# Tuning a nanobody against an Hpt domain

The starting design is a 124-residue nanobody that sits across the helices of an Hpt domain-containing protein from Paracoccaceae.

Target sequence: MSGMIAWSRVNELREEIGNEDFDEVVALLLREVEEVIGRLRDAPEIERMEADLHFVKGSALNLGFRSLAELCDLGERQCAAGAANEVRLEEIIGAYERSKTRFQSEMPRFLGS

Starting nanobody: DVQLVESGGGLVHPGGSLRLSCAASGRFFSFKTFGWFRQAPGKDREFVAAIRRNSGSTYYADSVQGRFTISRDNDKNSVYLQMNSLKPEDTAVYYCAATYLSGGVRSSDYYPYWGRGTQVTVSS

Backbone model:
Amino acid sequence: MSGMIAWSRVNELREEIGNEDFDEVVALLLREVEEVIGRLRDAPEIERMEADLHFVKGSALNLGFRSLAELCDLGERQCAAGAANEVRLEEIIGAYERSKTRFQSEMPRFLGS
Amino acid sequence: DVQLVESGGGLVHPGGSLRLSCAASGRFFSFKTFGWFRQAPGKDREFVAAIRRNSGSTYYADSVQGRFTISRDNDKNSVYLQMNSLKPEDTAVYYCAATYLSGGVRSSDYYPYWGRGTQVTVSS
């Protein structure tokens, strides 16, 4: 509906790196993003937030998680402007969880065999 | 775990040369693009150079074109930045970055993986 996942981007990634590497890259990205999301949820640190949001944004762009990337971009800009306290962490965390769930449940349909 | 480690920074006189190295642990062959970025005190991080791992295609910021050369060594899981004819305005922390994307190589937004950086100081 909202284009939460850019499946054309996901297919481009798969074609660029190959089927075998694609599964490993996705697993690696998701694992590392989960660590950062967990830190943002449990013990956010103002001094790390800009870098953490940049990492999640870059990972989201690689995975085609469009909505997550947009939220992280806004949050990163807020940190750069000295407004880290305005970052909507719950929205970012929720967008990640919804994107991951959608990605895992729909990937076989959109990427085919 | 993916880890990028830069080395080779230091103090050099104007006109001198330095060679930066970036050793990638983990999934070196899965990355499509490696980049070098730099950040001078009080300034935003800016693009320096990028290389596509498979094709070897290279990209440079205008300010370093002709002076800097990016390269890779797939056998050593490493990327290099040869910096010649260094100027005081090249003084910065230099960061190695990696991404699985082939597009957007000039934008830091597209690189999720970054090293800690290595200091380059060009001064008389």

Numbering runs sequentially along each chain, with no antibody scheme. CDR3 supplies most of the interface, covering the target's Val25, Leu29 and the helical face from His54 to Asn62. In CDR1, Arg27 forms a salt bridge with target Glu24, and Lys32 lies against target Glu16 and Ile17. All structures and outcomes here are computed, and none has been confirmed by experiment.

## Trial 1

Methionine goes in place of Tyr110, which rests on target Leu61, and tyrosine in place of Pro112, which lies on target Phe55 and Gly58. Relative to the start, the pair is predicted to be very detrimental to binding. No reliable pose emerges, so contacts cannot tell us which mutation is responsible.

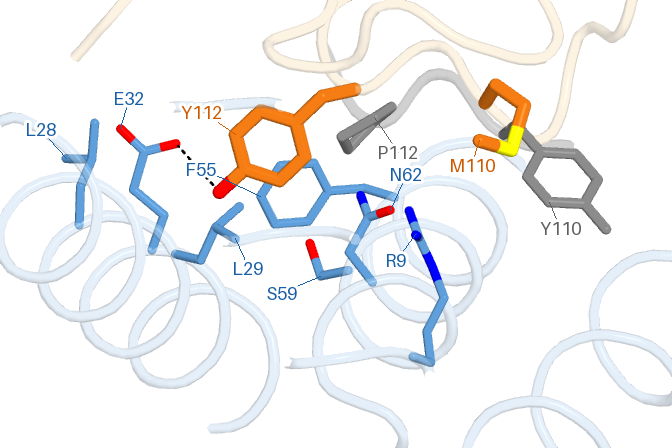
Tyrosine at 112 and methionine at 110 near target Phe55 and Asn62, with old side chains gray, new ones orange and target residues blue. In every panel, a dashed line is a polar contact in that particular model; the discussion ignores those that don't recur across predictions.

## Trial 2

Tyrosine in place of Asp109, the salt-bridge partner of target Lys57, comes with threonine in place of Pro112, over target Phe55 and Gly58. The complex is predicted to form far less readily. Its geometry is uncertain, though losing a charge pair and a rigid proline could plausibly unsettle CDR3.

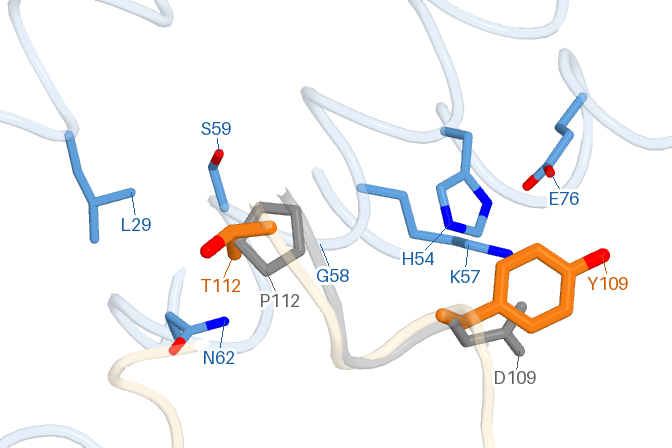
Tyrosine at 109 and threonine at 112, laid onto the earlier pose, with target Lys57 and Gly58.

## Trial 3

This trial puts serine in place of Thr99, glycine in place of Ser108 and glutamate in place of Tyr113. The originals hydrogen-bond to target Asn62, His54 and Glu32 respectively, and the tyrosine also covers target Leu29 and Phe55. The variant looks like a far worse binder in the prediction. It has no dependable pose, so repulsion between the new glutamate and target Glu32 remains a guess.

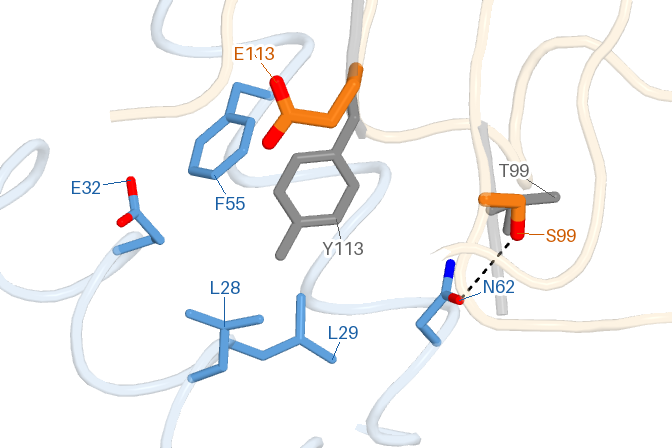
Glutamate at 113 and serine at 99, with target Glu32, Phe55 and Asn62.

## Trial 4

Here we have isoleucine in place of Leu101, which touches target Arg9 and Asn62, proline in place of Asp109, beside target Lys57, and methionine in place of Tyr113, on target Phe55. The variant is expected to bind far less tightly than the start, which is still the running best. The nanobody cannot be placed with confidence, leaving the cause unresolved.

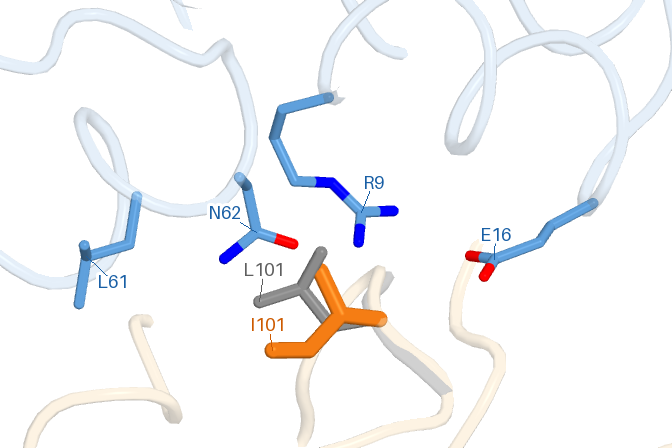
Isoleucine at 101, laid onto the earlier pose, with target Arg9 and Asn62.

## Trial 5

Tyrosine goes in place of Ser30, which only grazes target Ile17, Asp21 and Val25, and aspartate in place of Ser107, which has no lasting contact. The pair is predicted to be strongly beneficial for binding, and both are carried forward.

Tyr30 lies across target Asp21, Glu24 and Val25 and hydrogen-bonds to Glu24, while Asp107 stays unengaged. The ring probably fills a gap that serine cannot span, although the mutations are not tested apart.

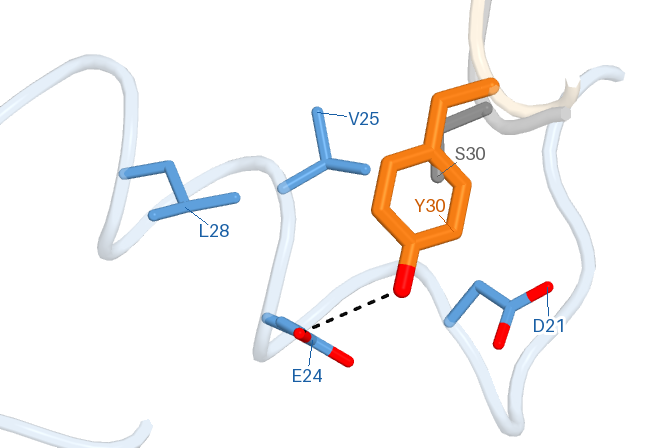
Tyrosine at 30, with target Asp21, Glu24, Val25 and Leu28.

## Trial 6

Arginine in place of Tyr30 alters that new contact. With it come leucine in place of Tyr100, which reaches target Leu13, Ile17, Val25, Leu29 and Asn62, and serine in place of Tyr110, on target Leu61. The modelled complex forms less readily.

Arg30 makes a salt bridge with target Asp21 but gives up the ring's packing. Leu100 retains only target Val25 and Asn62, and Ser110 leaves Leu61. The lost nonpolar contact seems to outweigh the added charge pairing.

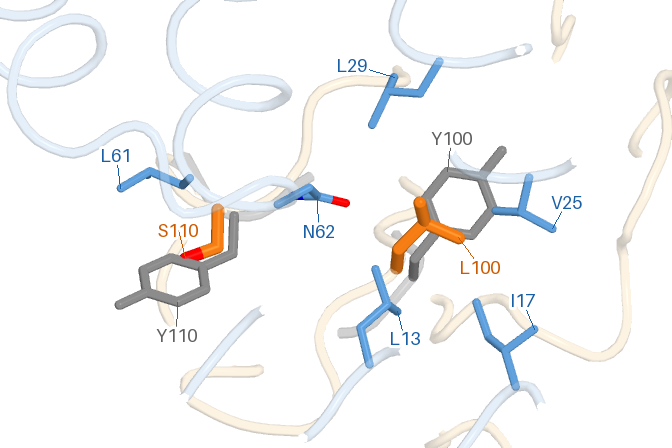
Leucine at 100 and serine at 110, with target Val25, Leu61 and Asn62.

## Trial 7

Arginine goes in place of Lys32, which now just brushes target Glu16. Alanine in place of Phe29 and aspartate in place of Ser55 change residues with no steady contact. By prediction, the variant looks like a better binder, and it becomes the running best.

Arg32 lies against target Glu16 and Ile17 and hydrogen-bonds to both backbones, a job that suits its broad guanidinium group. It is the likeliest contributor, though the other two, still unengaged, could act indirectly.

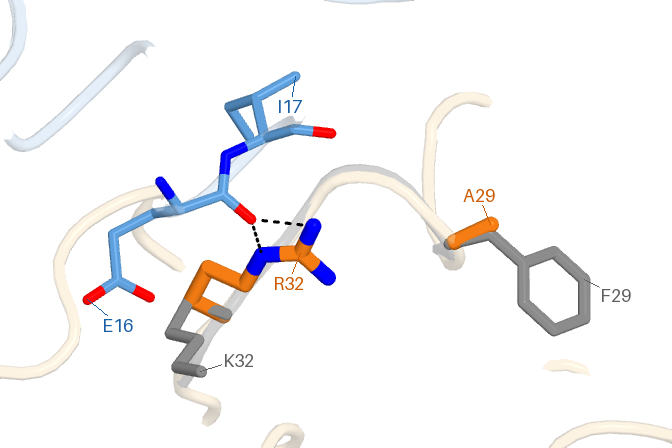
Arginine at 32 and alanine at 29, with target Glu16 and Ile17.

## Trial 8

Tryptophan goes in place of Tyr110, on target Leu61, along with valine in place of Thr33 and glycine in place of Arg106, neither in regular contact. This variant is predicted to bind more tightly, and all three mutations are kept.

Trp110 preserves the contact with target Leu61 and the backbone hydrogen bond to Asn62, and also reaches target Arg9. The binder's Leu101 shifts from that arginine to target Glu12. The larger indole may explain the gain, since Val33 and Gly106 add no contacts.

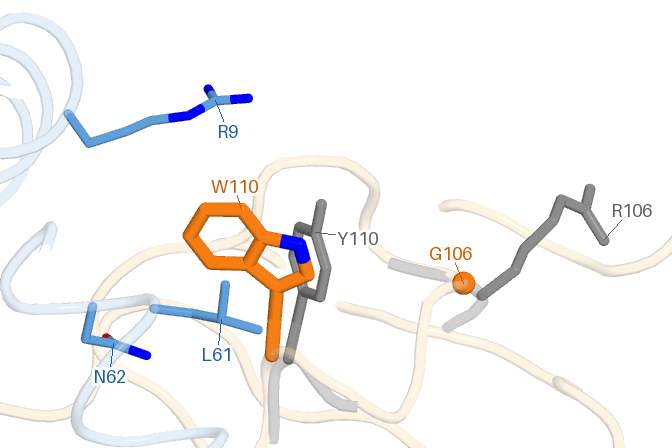
Tryptophan at 110 and glycine at 106, with target Arg9, Leu61 and Asn62.

## Trial 9

Tyrosine returns in place of Trp110, by target Arg9 and Leu61, and valine goes in place of Pro112, now on target Phe55, Gly58 and Ser59. The pair is computed to be very detrimental to binding.

Tyr110 falls short of target Arg9, Val112 holds only Phe55, and the binder's Tyr111 loses its backbone hydrogen bond to target His54. Proline may both fit the shallow surface at the target's glycine and steady the neighbouring loop.

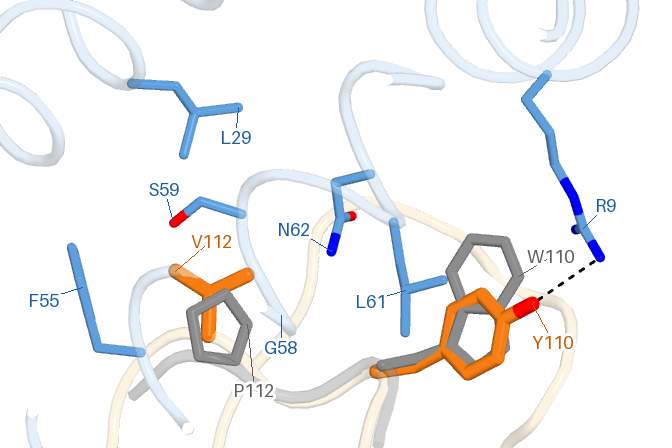
Tyrosine at 110 and valine at 112, with target Arg9, Phe55, Gly58 and Leu61.

## Trial 10

Glycine in place of Tyr100 removes the ring lying on target Ile17, Val25 and Leu29. Isoleucine goes in place of Ser108, whose backbone bonds to target His54, and threonine in place of Pro112, over target Phe55, Gly58 and Ser59. The complex is expected to form far less readily.

Backbone bonds at 100 and 108 survive, but Gly100 covers nothing, Thr112 misses target Phe55, and the binder's Trp114 lets go of His54. Uncovering two hydrophobic patches is the probable cost.

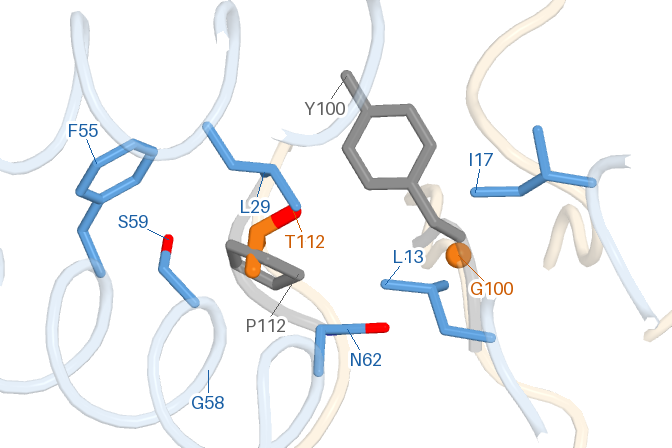
Glycine at 100 and threonine at 112, with target Ile17, Leu29 and Phe55.

## Trial 11

Tryptophan goes in place of Tyr30, which hydrogen-bonds to target Glu24, and arginine in place of Asn54, which hydrogen-bonds to target Glu16. Phenylalanine in place of Tyr100 trims a hydroxyl from the ring on target Ile17, Val25 and Leu29. As modelled, the variant looks like a worse binder.

Trp30 stays on the helix but loses target Asp21 and the Glu24 bond, and Arg54 finds no stable partner. Phe100 keeps its packing, so the missing polar contacts may matter most.

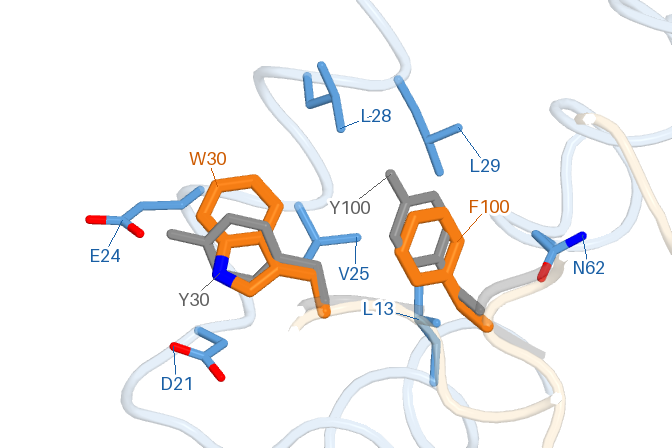
Phenylalanine at 100 and tryptophan at 30, with target Asp21, Glu24, Val25 and Leu29.

## Trial 12

Leucine goes in place of Ser108, backbone-bonded to target His54, and arginine in place of Tyr113, which hydrogen-bonds to target Glu32 and leans on Phe55. The variant is predicted to bind far less tightly.

Arg113 forms a salt bridge with target Glu32 but leaves Phe55, Leu108 disengages, and the whole pose shifts. A complementary charge apparently cannot make up for the contacts that position the loop.

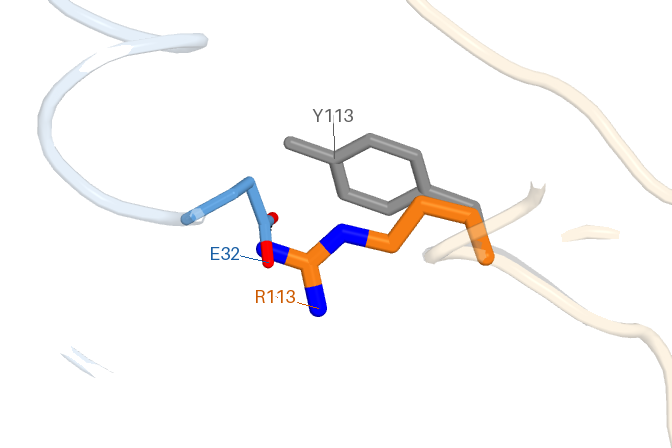
Arginine at 113 with target Glu32, the old binder laid onto the new pose.

## Trial 13

Three starting residues return: serine in place of Tyr30, lysine in place of Arg32 and tyrosine in place of Trp110. The outgoing side chains touch the target around Glu24, Glu16 and Arg9 respectively. The reversal is predicted to be highly detrimental to binding.

Ser30 and Lys32 hardly reach the target, and Tyr110 loses target Arg9. This supports the three larger side chains as a group, without ranking them.

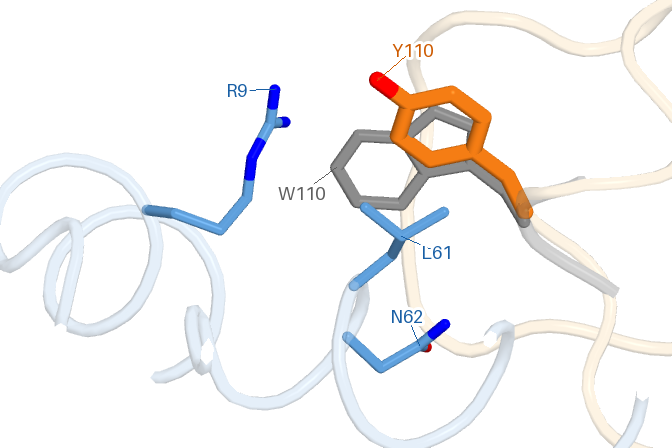
Tyrosine at 110, with target Arg9, Leu61 and Asn62.

## Trial 14

This trial has serine in place of Asp55 and prolines in place of Val105 and Gly106, none of which steadily touches the target. The computed complex forms about as readily, and the running best stands. The new residues are equally unengaged, which probably explains the tolerance, even for adjacent prolines in CDR3.

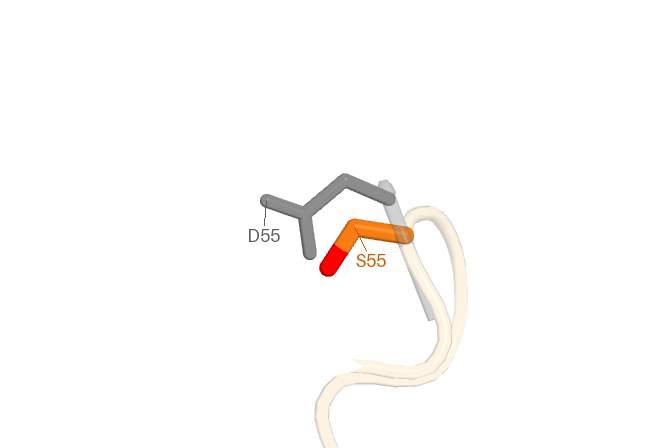
Serine at 55, with no target residue near enough to draw.

## Trial 15

Valine goes in place of Tyr100, on target Ile17, Val25 and Leu29, and methionine in place of Pro112, on target Phe55, Gly58 and Ser59. The variant looks like a worse binder in the prediction.

Met112 keeps proline's contacts and adds target Leu29. Val100 touches target Leu13 and Leu29 but loses Ile17, Val25 and the backbone bond to Asn62. The short valine is the more obvious suspect, though proline's rigidity may also be missed.

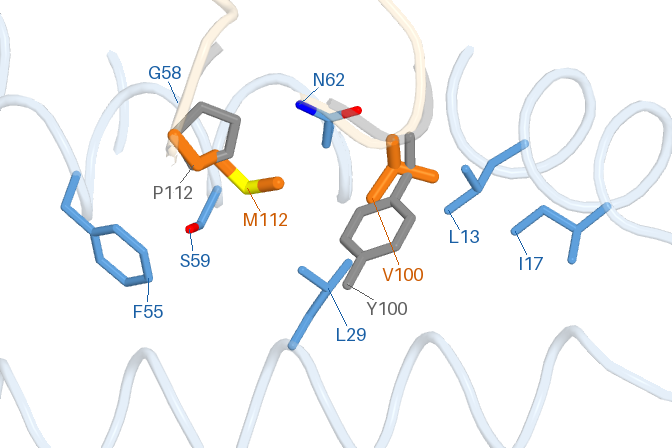
Valine at 100 and methionine at 112, with target Leu13, Leu29 and Phe55.

## Trial 16

Threonine goes in place of Tyr30, which spans target Asp21, Glu24, Val25 and Leu28. Phenylalanines go in place of Tyr100, on target Ile17, Val25 and Leu29, and Tyr111, backbone-bonded to target His54. The variant is expected to bind less tightly.

Thr30 merely skims target Val25, and Phe100 loses Ile17, while both phenylalanines keep their backbone bonds. Lost reach at 30 seems the simplest explanation, though the hydroxyls may contribute.

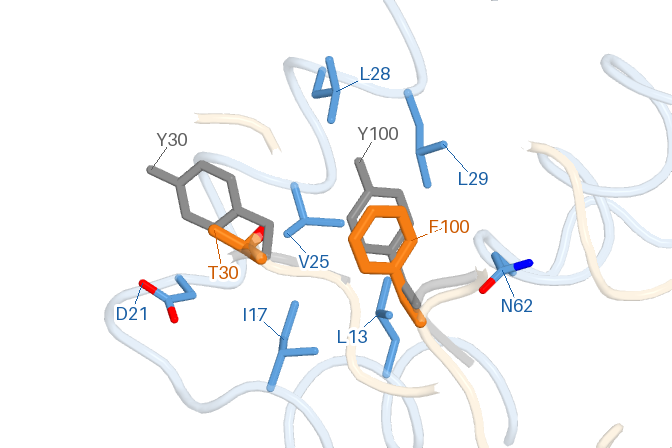
Phenylalanine at 100 and threonine at 30, with target Ile17, Asp21, Val25 and Leu29.

## Trial 17

Serine goes in place of Arg32, which grips the backbone of target Glu16 and Ile17, and histidine in place of Tyr113, against target Glu32 and Phe55. Together they are predicted to be very detrimental to binding.

Ser32 is left with only glancing contact. His113 stays on target Phe55 but loses the bond to target Glu32. Both replacements are probably too short to make the original hydrogen bonds.

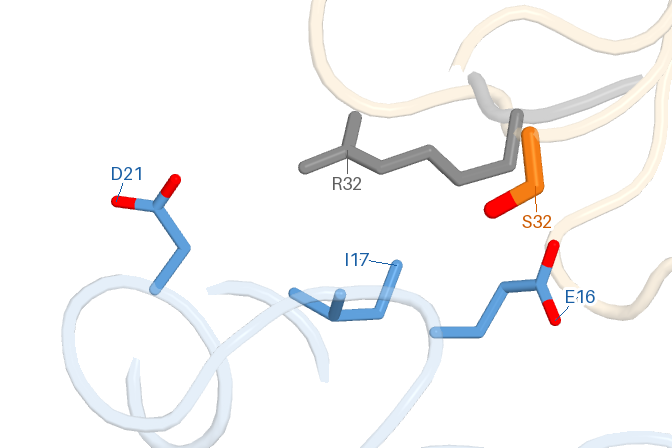
Serine at 32, with target Glu16, Ile17 and Asp21.

## The overall best design

The best design comes from trial 8, with a confidently modelled interface and far better predicted binding than the start. It carries Ala29, Tyr30, Arg32, Val33, Asp55, Gly106, Asp107 and Trp110.

Final nanobody: DVQLVESGGGLVHPGGSLRLSCAASGRFAYFRVFGWFRQAPGKDREFVAAIRRNDGSTYYADSVQGRFTISRDNDKNSVYLQMNSLKPEDTAVYYCAATYLSGGVGDSDWYPYWGRGTQVTVSS

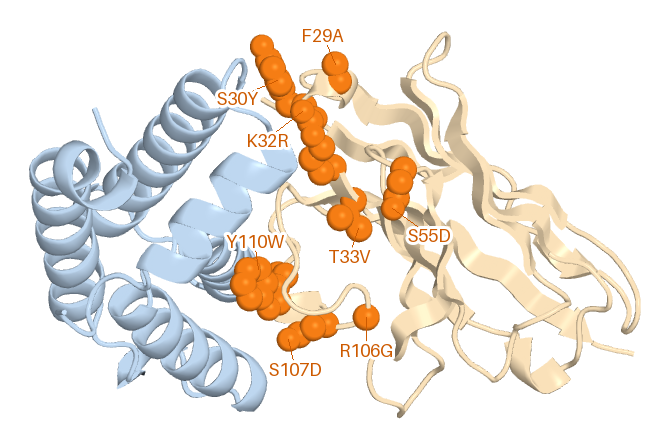
The final complex, with the target pale blue, the binder pale orange and side chains that differ from the start as orange spheres.

## What this target wants from a binder

Mutations always come in groups here, so single-position preferences are inferences. In CDR3, the predictions favor tyrosine at 100 over target Ile17, Val25 and Leu29, and tryptophan at 110 across target Arg9 and Leu61. They favor proline at 112 against target Phe55, Gly58 and Ser59, and tyrosine at 113, which combines packing on target Phe55 with a hydrogen bond to Glu32. The loop's backbone adds bonds to target His54 and Asn62.

In CDR1, they favor reach combined with hydrogen bonding: tyrosine at 30 for target Glu24 and its neighbours, and arginine at 32 for the backbone of target Glu16 and Ile17. Binder positions 55, 105 and 106 appear tolerant.

The predictions argue against shrinking the side chains at 30, 32, 100 and 110, and against replacing Pro112 or Tyr113. Acidic as this surface is, they also discourage trading a well-seated tyrosine for a salt bridge.